Fitting a nanobody to a Streptomyces pyridoxamine 5'-phosphate oxidase

A surface that mixes charged and oily groups sets a binder an awkward problem. Nonpolar side chains pack well together, but any polar group buried beside them needs a partner to replace the water it loses. This site on pyridoxamine 5'-phosphate oxidase from Streptomyces is such a surface, with acidic helices, partly nonpolar loops and neighboring strands.

The target sequence is MRPERFQDWLIDTVKNTPGVSRVQSCAEAGEAKVPFGVVLTRGDREERWQITHQLADGEKHEHQEQPVSDTPFSAPAPGPDDAADVWLAGAIGAAECPEIARVERWATRPEGSSQTGLTVFHHNNSRNFVRPL

The starting nanobody is QVQLQESGGGLVQAGGSLRLSCAASGSISFIVPMGWYRQAPGKEREFVATITSSGTTYYADSVKGRFTISRDNAKNTVYLQMNSLKPEDTAVYYCAVYQVSPTVPGEYDDYWGQGTQVTVSS

Folding the sequences together gives this model.
């Protein structure tokens, strides 16, 4: 999914996840340096996520997107006390998007991570990075 | 370098209309979204509207239904049609352009115009 389409899909997915009171794009929230991203409120938490994107090998920005559908990444719906990255990965997996092959939480990397972001792998070999702001 | 040229600002009476333009020139790679922000005296810069290269639009709640964003990809130009203007719309309006970074994969470079003054008299 190209980042604008992934952003819109993610906003709709988050809206349909229990416990969310507000979600908007980063642009709508006034994040002037971030062209793509989401800002959501769940319980008393506000969480801000930047979206960046890596094309598939041989894909060009000016070409039409070539989506691939296959077995979706699946996960149980998230709980209200889940950490931000666990919650978002759960919301994505509960939606069972056929264009999403897997989600990696950076916190699960063997070397560890100082950031609690996600890599969203698409079946067309492109990926979106979802980084906390 | 990308240069932005804004035009179409000025003084207008409440209920009037203005059309802003912003043309991008220079070393252009691929422009993803284009948009408008505004800053009133003593306030933070606020989002007005953006439009993606595919034509998807986003608006601030305060301007929705009154303002219309559009773009001409062949001219690398974004427009803001402002109708039913209110004194609260008085601000400097900044064009913003985001293009794919040629040096950092998955990153965007942002460019900003110098601003154009819009003044809405009561």

Every structure here is computed, as is every judgment that a change strengthens, weakens or preserves binding. Residues are numbered sequentially along each chain, without an antibody numbering scheme. All replacements are in the nanobody, and each design builds on the template, meaning the best sequence so far.

The first design combines V32Q, Y58L and Y108T. V32 in CDR1 rests on target F36, Y58 in CDR2 hydrogen-bonds to target D8, and Y108 in CDR3 covers target P35 and F36. Set against the template, the variant is predicted to bind far more poorly. No reliable pose emerges. It gives up a hydrogen-bond donor and makes the surface facing F36 more polar, and either could be costly.

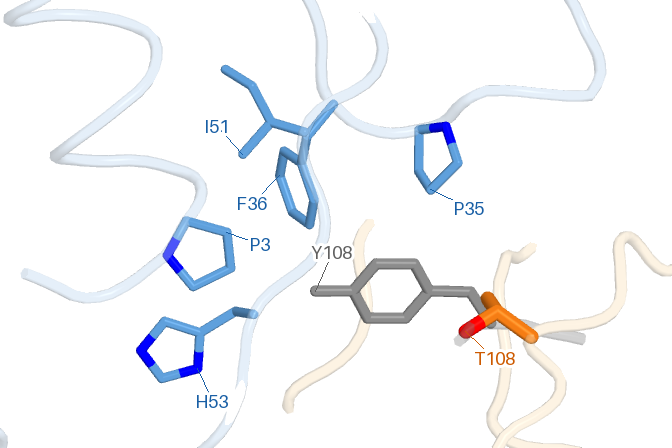
Y108T laid onto the template's pose near target P35, F36 and H53, with the old side chain gray, the new one orange and target residues blue. Throughout, dashed lines are the polar contacts of just the one model drawn; the text goes by what most predictions agree on, which may be fewer bonds.

E107D shortens a CDR3 acid that has no steady contact with the target. The calculation suggests much weaker binding. The model cannot place the nanobody with confidence, and the contacts offer no explanation.

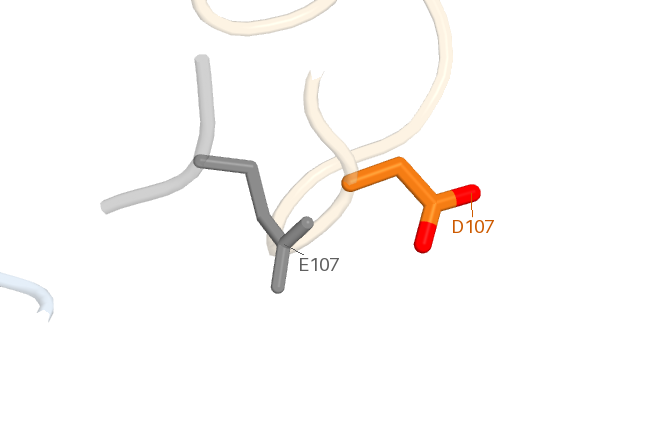
E107D laid onto the template's pose, with no target residue close enough to draw.

Y98R replaces a CDR3 tyrosine that hydrogen-bonds to the backbone of target A32 and lies against P35. This variant is expected to engage the target far less strongly than the template. Its pose is uncertain, but a flexible, charged arginine is probably a poor substitute for a ring that both packs and presents a hydroxyl.

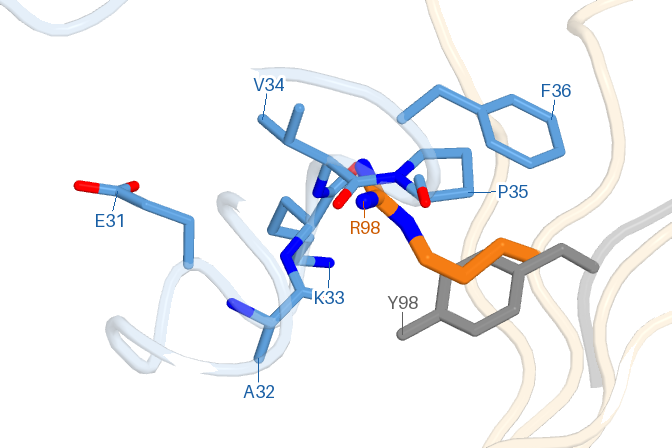
Y98R laid onto the template's pose beside target A32, K33, V34 and P35.

G106A adds a methyl group where CDR3 only grazes target T52 and H53. The computed call is strongly unfavorable, and no dependable pose results. Alanine may restrict the loop without offering anything in return, though such faint contacts cannot settle the matter.

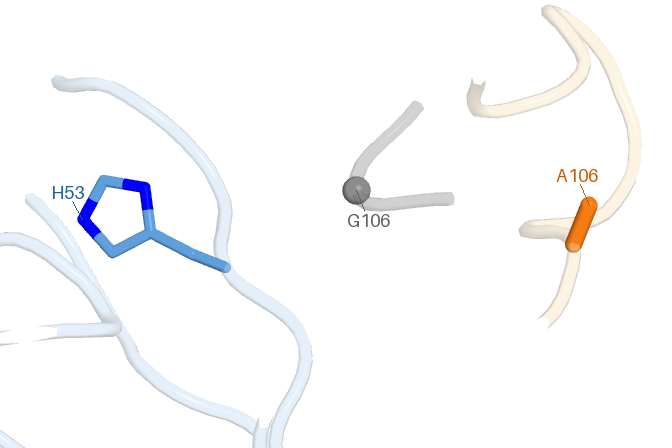
G106A laid onto the template's pose near target H53.

V32L and P33F enlarge adjacent CDR1 residues, the valine touching target F36 and the proline touching both P35 and F36. The pair is predicted to hurt binding. The resulting pose is unreliable, so crowding against the target loop is only a plausible guess.

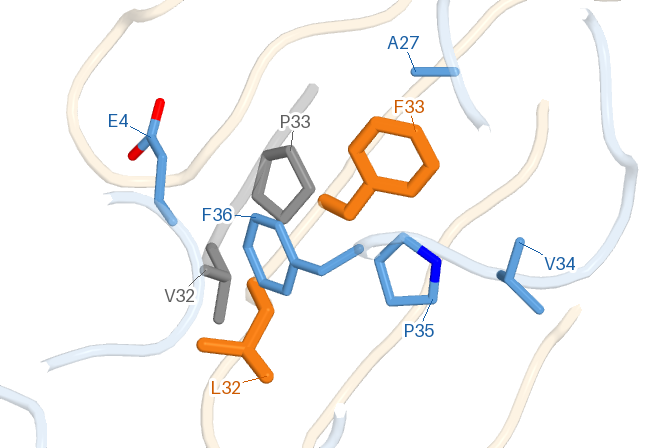
V32L and P33F with target V34, P35 and F36.

The next design joins S54R, E107D and D110S. S54 in CDR2 brushes target E4, while in CDR3, E107 has no steady partner and D110 leans on target K33. Compared with the template, predicted binding is far superior. R54 now packs against target E4 and forms a salt bridge with E65, despite lying near the like charge of R5. Neither D107 nor S110 holds a steady contact. The salt bridge may contribute, but no single replacement can take the credit, and E107D fared badly alone. All three enter the template.

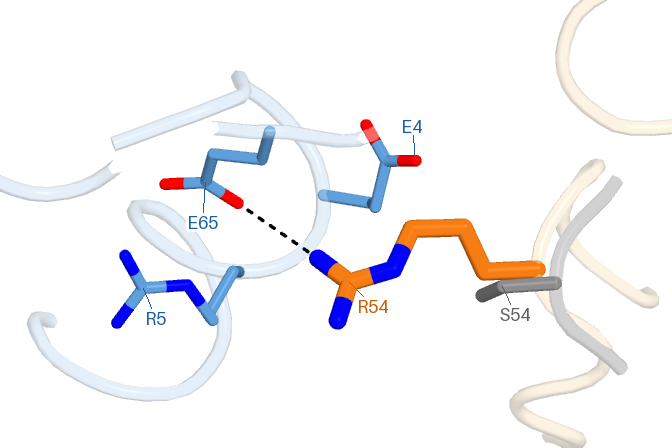
S54R among target E4, R5 and E65.

R54T and G106D follow, exchanging the arginine that pairs with target E65 and the glycine that skims target T52 and H53. The model suggests much better binding. T54 barely reaches target E4, so the salt bridge is gone. D106, however, makes a backbone hydrogen bond to target T52, hydrogen-bonds to Q54, and packs against Q54 and F129. Anchoring CDR3 to these strands is a likely benefit, and aspartate offers a polar group that alanine lacked. Relief of repulsion from target R5 could also matter. Both replacements are carried forward.

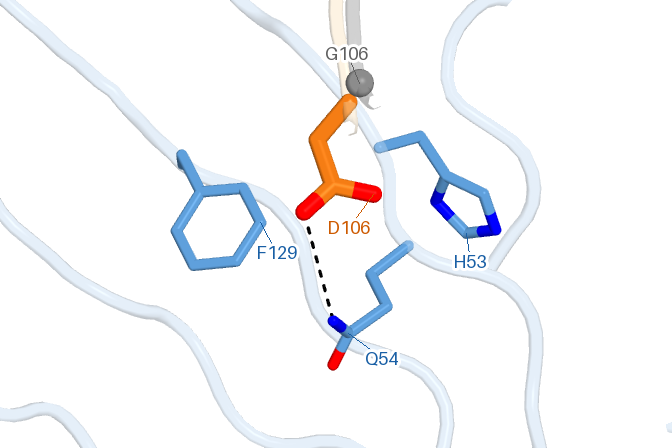
G106D beside target H53, Q54 and F129.

T50L enlarges a CDR2 residue at the edge of target A27, and Y108F removes the hydroxyl from a ring that now contacts target T52 as well as P35 and F36. The variant is predicted to hold the target far more weakly than the template. With no trustworthy pose, extra bulk at 50 and lost polarity at 108 both remain suspects.

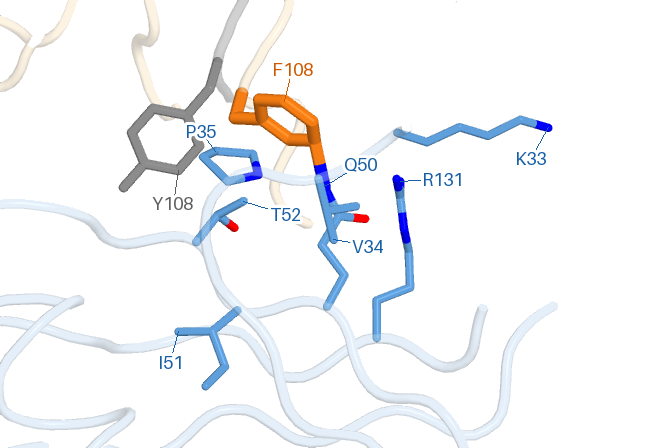
Y108F near target K33, V34, P35 and T52.

F30Y, Y58F and Y108F redistribute aromatic hydroxyls. F30 in CDR1 lies on target H61 and E62, Y58 bonds to target D8, and Y108 spans target P35, F36 and T52. The predicted effect is highly unfavorable, and the pose is again in doubt. Phenylalanine cannot make the side-chain hydrogen bond to D8, one possible cost among three changes. Keeping the rings alone does not appear to be enough.

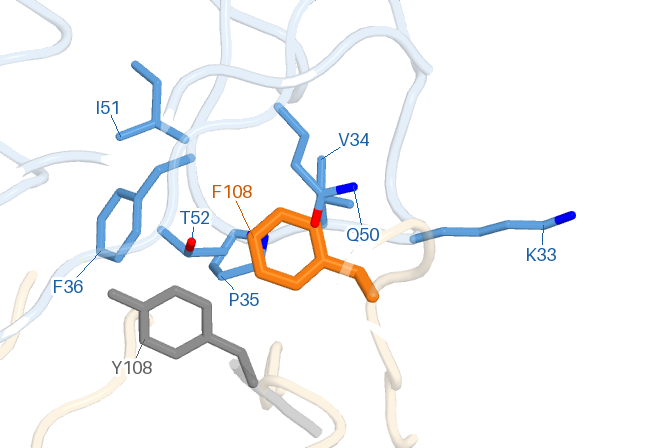
Y108F laid onto the template's pose near target P35, F36 and T52.

P33V replaces the CDR1 proline that sits against target P35 and F36. In the model, the change helps. V33 touches the same residues, so no new partner explains the gain. A compact, branched side chain may fit them more snugly, or the backbone may relax without the proline ring. V33 joins the template.

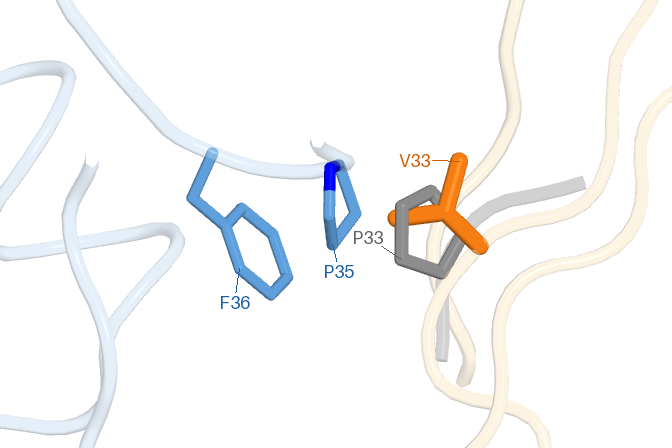
P33V against target P35 and F36.

V32L, now on its own, lengthens the neighboring valine, which in this template also contacts both target P35 and F36. Its predicted binding is far inferior to the template's. L32 loses P35 and scarcely touches F36, and a new hydrogen bond from Y108 to the backbone of target H53 does not compensate. Shape seems to matter here, since an equally nonpolar but larger residue ends up packing less.

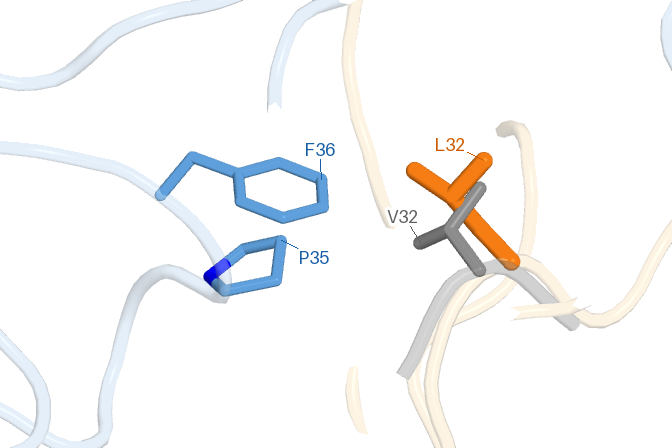
V32L beside target P35 and F36.

Y58R, D106S and Y108L alter the tyrosine bonded to target D8, the aspartate anchored at target T52, Q54 and F129, and the ring over target P35, F36 and T52. The calculation points to much poorer binding. R58 gains a salt bridge with D8, but S106 keeps only F129 and L108 only F36. Elsewhere, the nanobody's V32 and V33 slip off target P35, and Y98 leaves target V34. The new charge pair apparently cannot repay such widespread loosening.

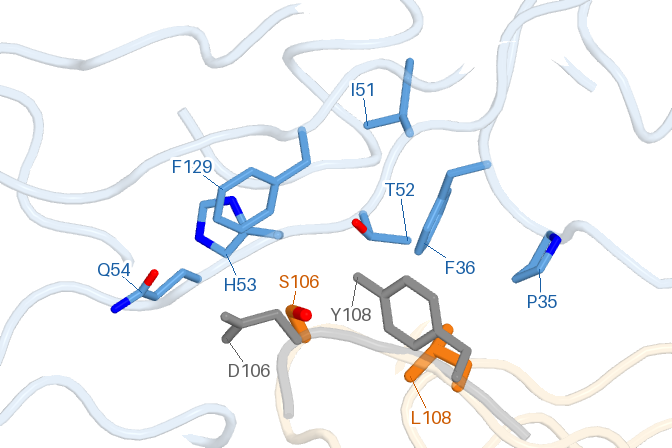
D106S and Y108L with target P35, F36, T52, Q54 and F129.

Another design brings together F30M, V32T and Y98D. F30 rests on target H61 and E62, V32 on target P35 and F36, and Y98 lies along target A32, V34 and P35 while bonding to the A32 backbone. It is expected to engage the target much less strongly than the template. No convincing pose is found. Losing two rings and bringing polar groups to a nonpolar patch probably accounts for this, in unknown proportions.

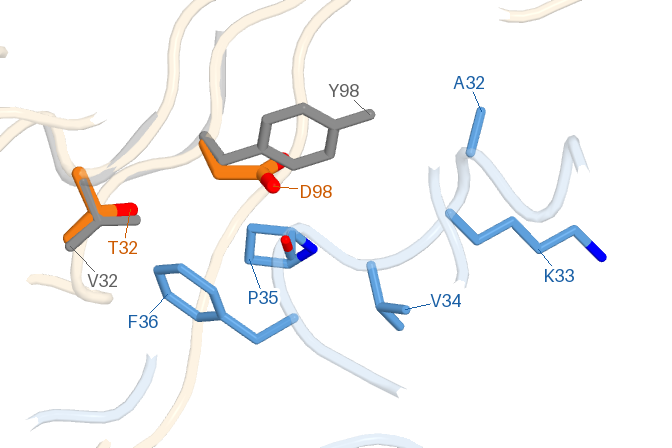
V32T and Y98D laid onto the template's pose along target A32 through F36.

V100N puts an amide in place of the CDR3 valine that packs on target H61. The computed verdict is sharply unfavorable. N100 still touches H61 and even hydrogen-bonds to it, but the pose shifts. The bond may come at the price of displacing the rest of the interface and stripping water from the amide.

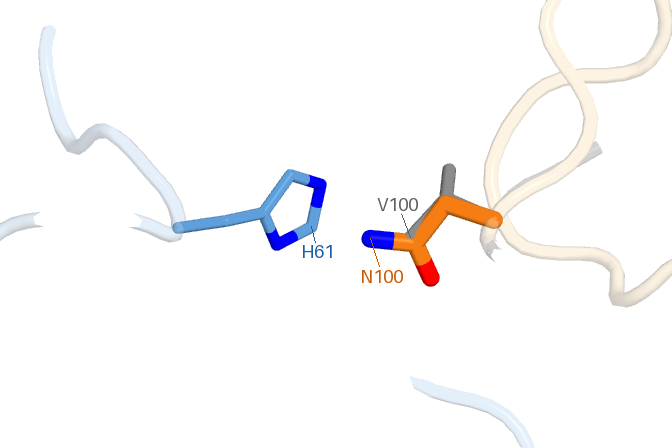
V100N next to target H61.

Y98M and V100I swap in nonpolar residues for the tyrosine along target A32, V34 and P35 and the valine on target H61. The change is predicted to hurt considerably. Both new residues keep those packing partners, but M98 lacks the bond to the A32 backbone, and D106 loses its bond to target Q54. The nanobody's T52, T54 and T56 all gain hydrogen bonds to target E4. This suggests that the lost CDR3 bonds are worth more than the CDR2 gains, although isoleucine's extra bulk may share the blame.

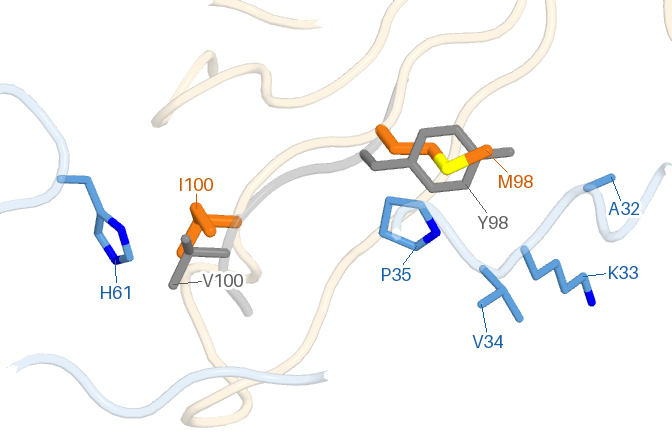
Y98M and V100I with target A32, V34, P35 and H61.

T54V, V100L and Y108S change a threonine at the fringe of target E4, the valine on target H61, and the tyrosine across target P35, F36 and T52. Against the template, predicted binding falls far short. The model gives no firm pose. Serine would leave bare much of what the ring covers, though the other two replacements may contribute.

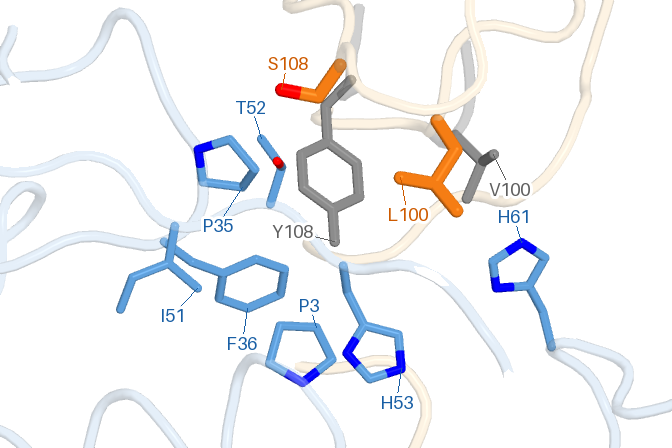
V100L and Y108S laid onto the template's pose near target P35, F36, T52 and H61.

V32W, V33W and D106Y put large aromatics in place of the valines on target P35 and F36 and the aspartate at target T52, Q54 and F129. The modelled outcome is much weaker binding, with no credible pose. The tryptophans probably overfill a space suited to valines, and tyrosine is unlikely to reproduce aspartate's short reach to Q54.

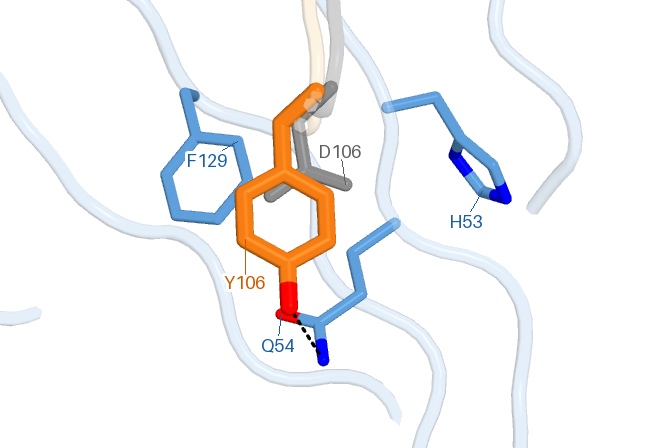
D106Y laid onto the template's pose near target H53, Q54 and F129.

The best design overall carries P33V, S54T, G106D, E107D and D110S. It has a confidently modelled interface and is predicted to bind far better than the starting nanobody.

Its sequence is QVQLQESGGGLVQAGGSLRLSCAASGSISFIVVMGWYRQAPGKEREFVATITSTGTTYYADSVKGRFTISRDNAKNTVYLQMNSLKPEDTAVYYCAVYQVSPTVPDDYDSYWGQGTQVTVSS

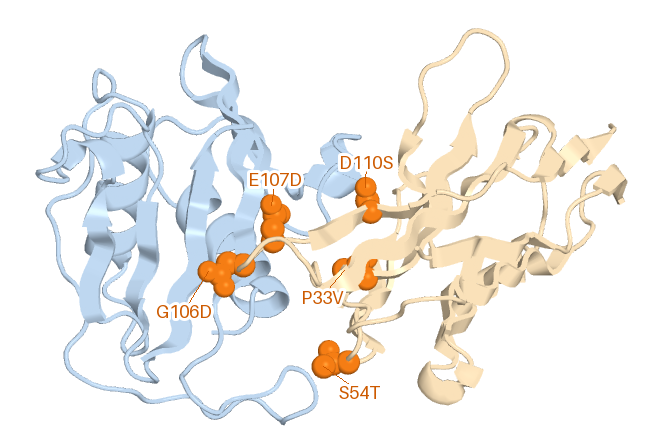
The final complex, with the target pale blue, the nanobody pale orange and side chains that differ from the start as orange spheres.

The predictions favor a close fit around the target loop from A32 to F36. That means compact valines at nanobody positions 32 and 33, a tyrosine at 98 that both packs and bonds to the backbone, and another at 108 covering P35 and F36. Around this center they favor an aspartate at 106 reaching target T52, Q54 and F129, a valine at 100 against target H61, and retention of F30 on target H61 and E62 and Y58 on target D8. The evidence for 30, 58, 108 and the aspartate at 106 comes only from combined replacements. The nanobody's Y37 and W112 on target A32, F47 on target A27 and E28, and T52 on target E4 complete the interface but are untested.

The predictions discourage bulky side chains at 32 and 33, giving up the interface tyrosines, and adding a hydrogen bond or salt bridge at the expense of the existing fit.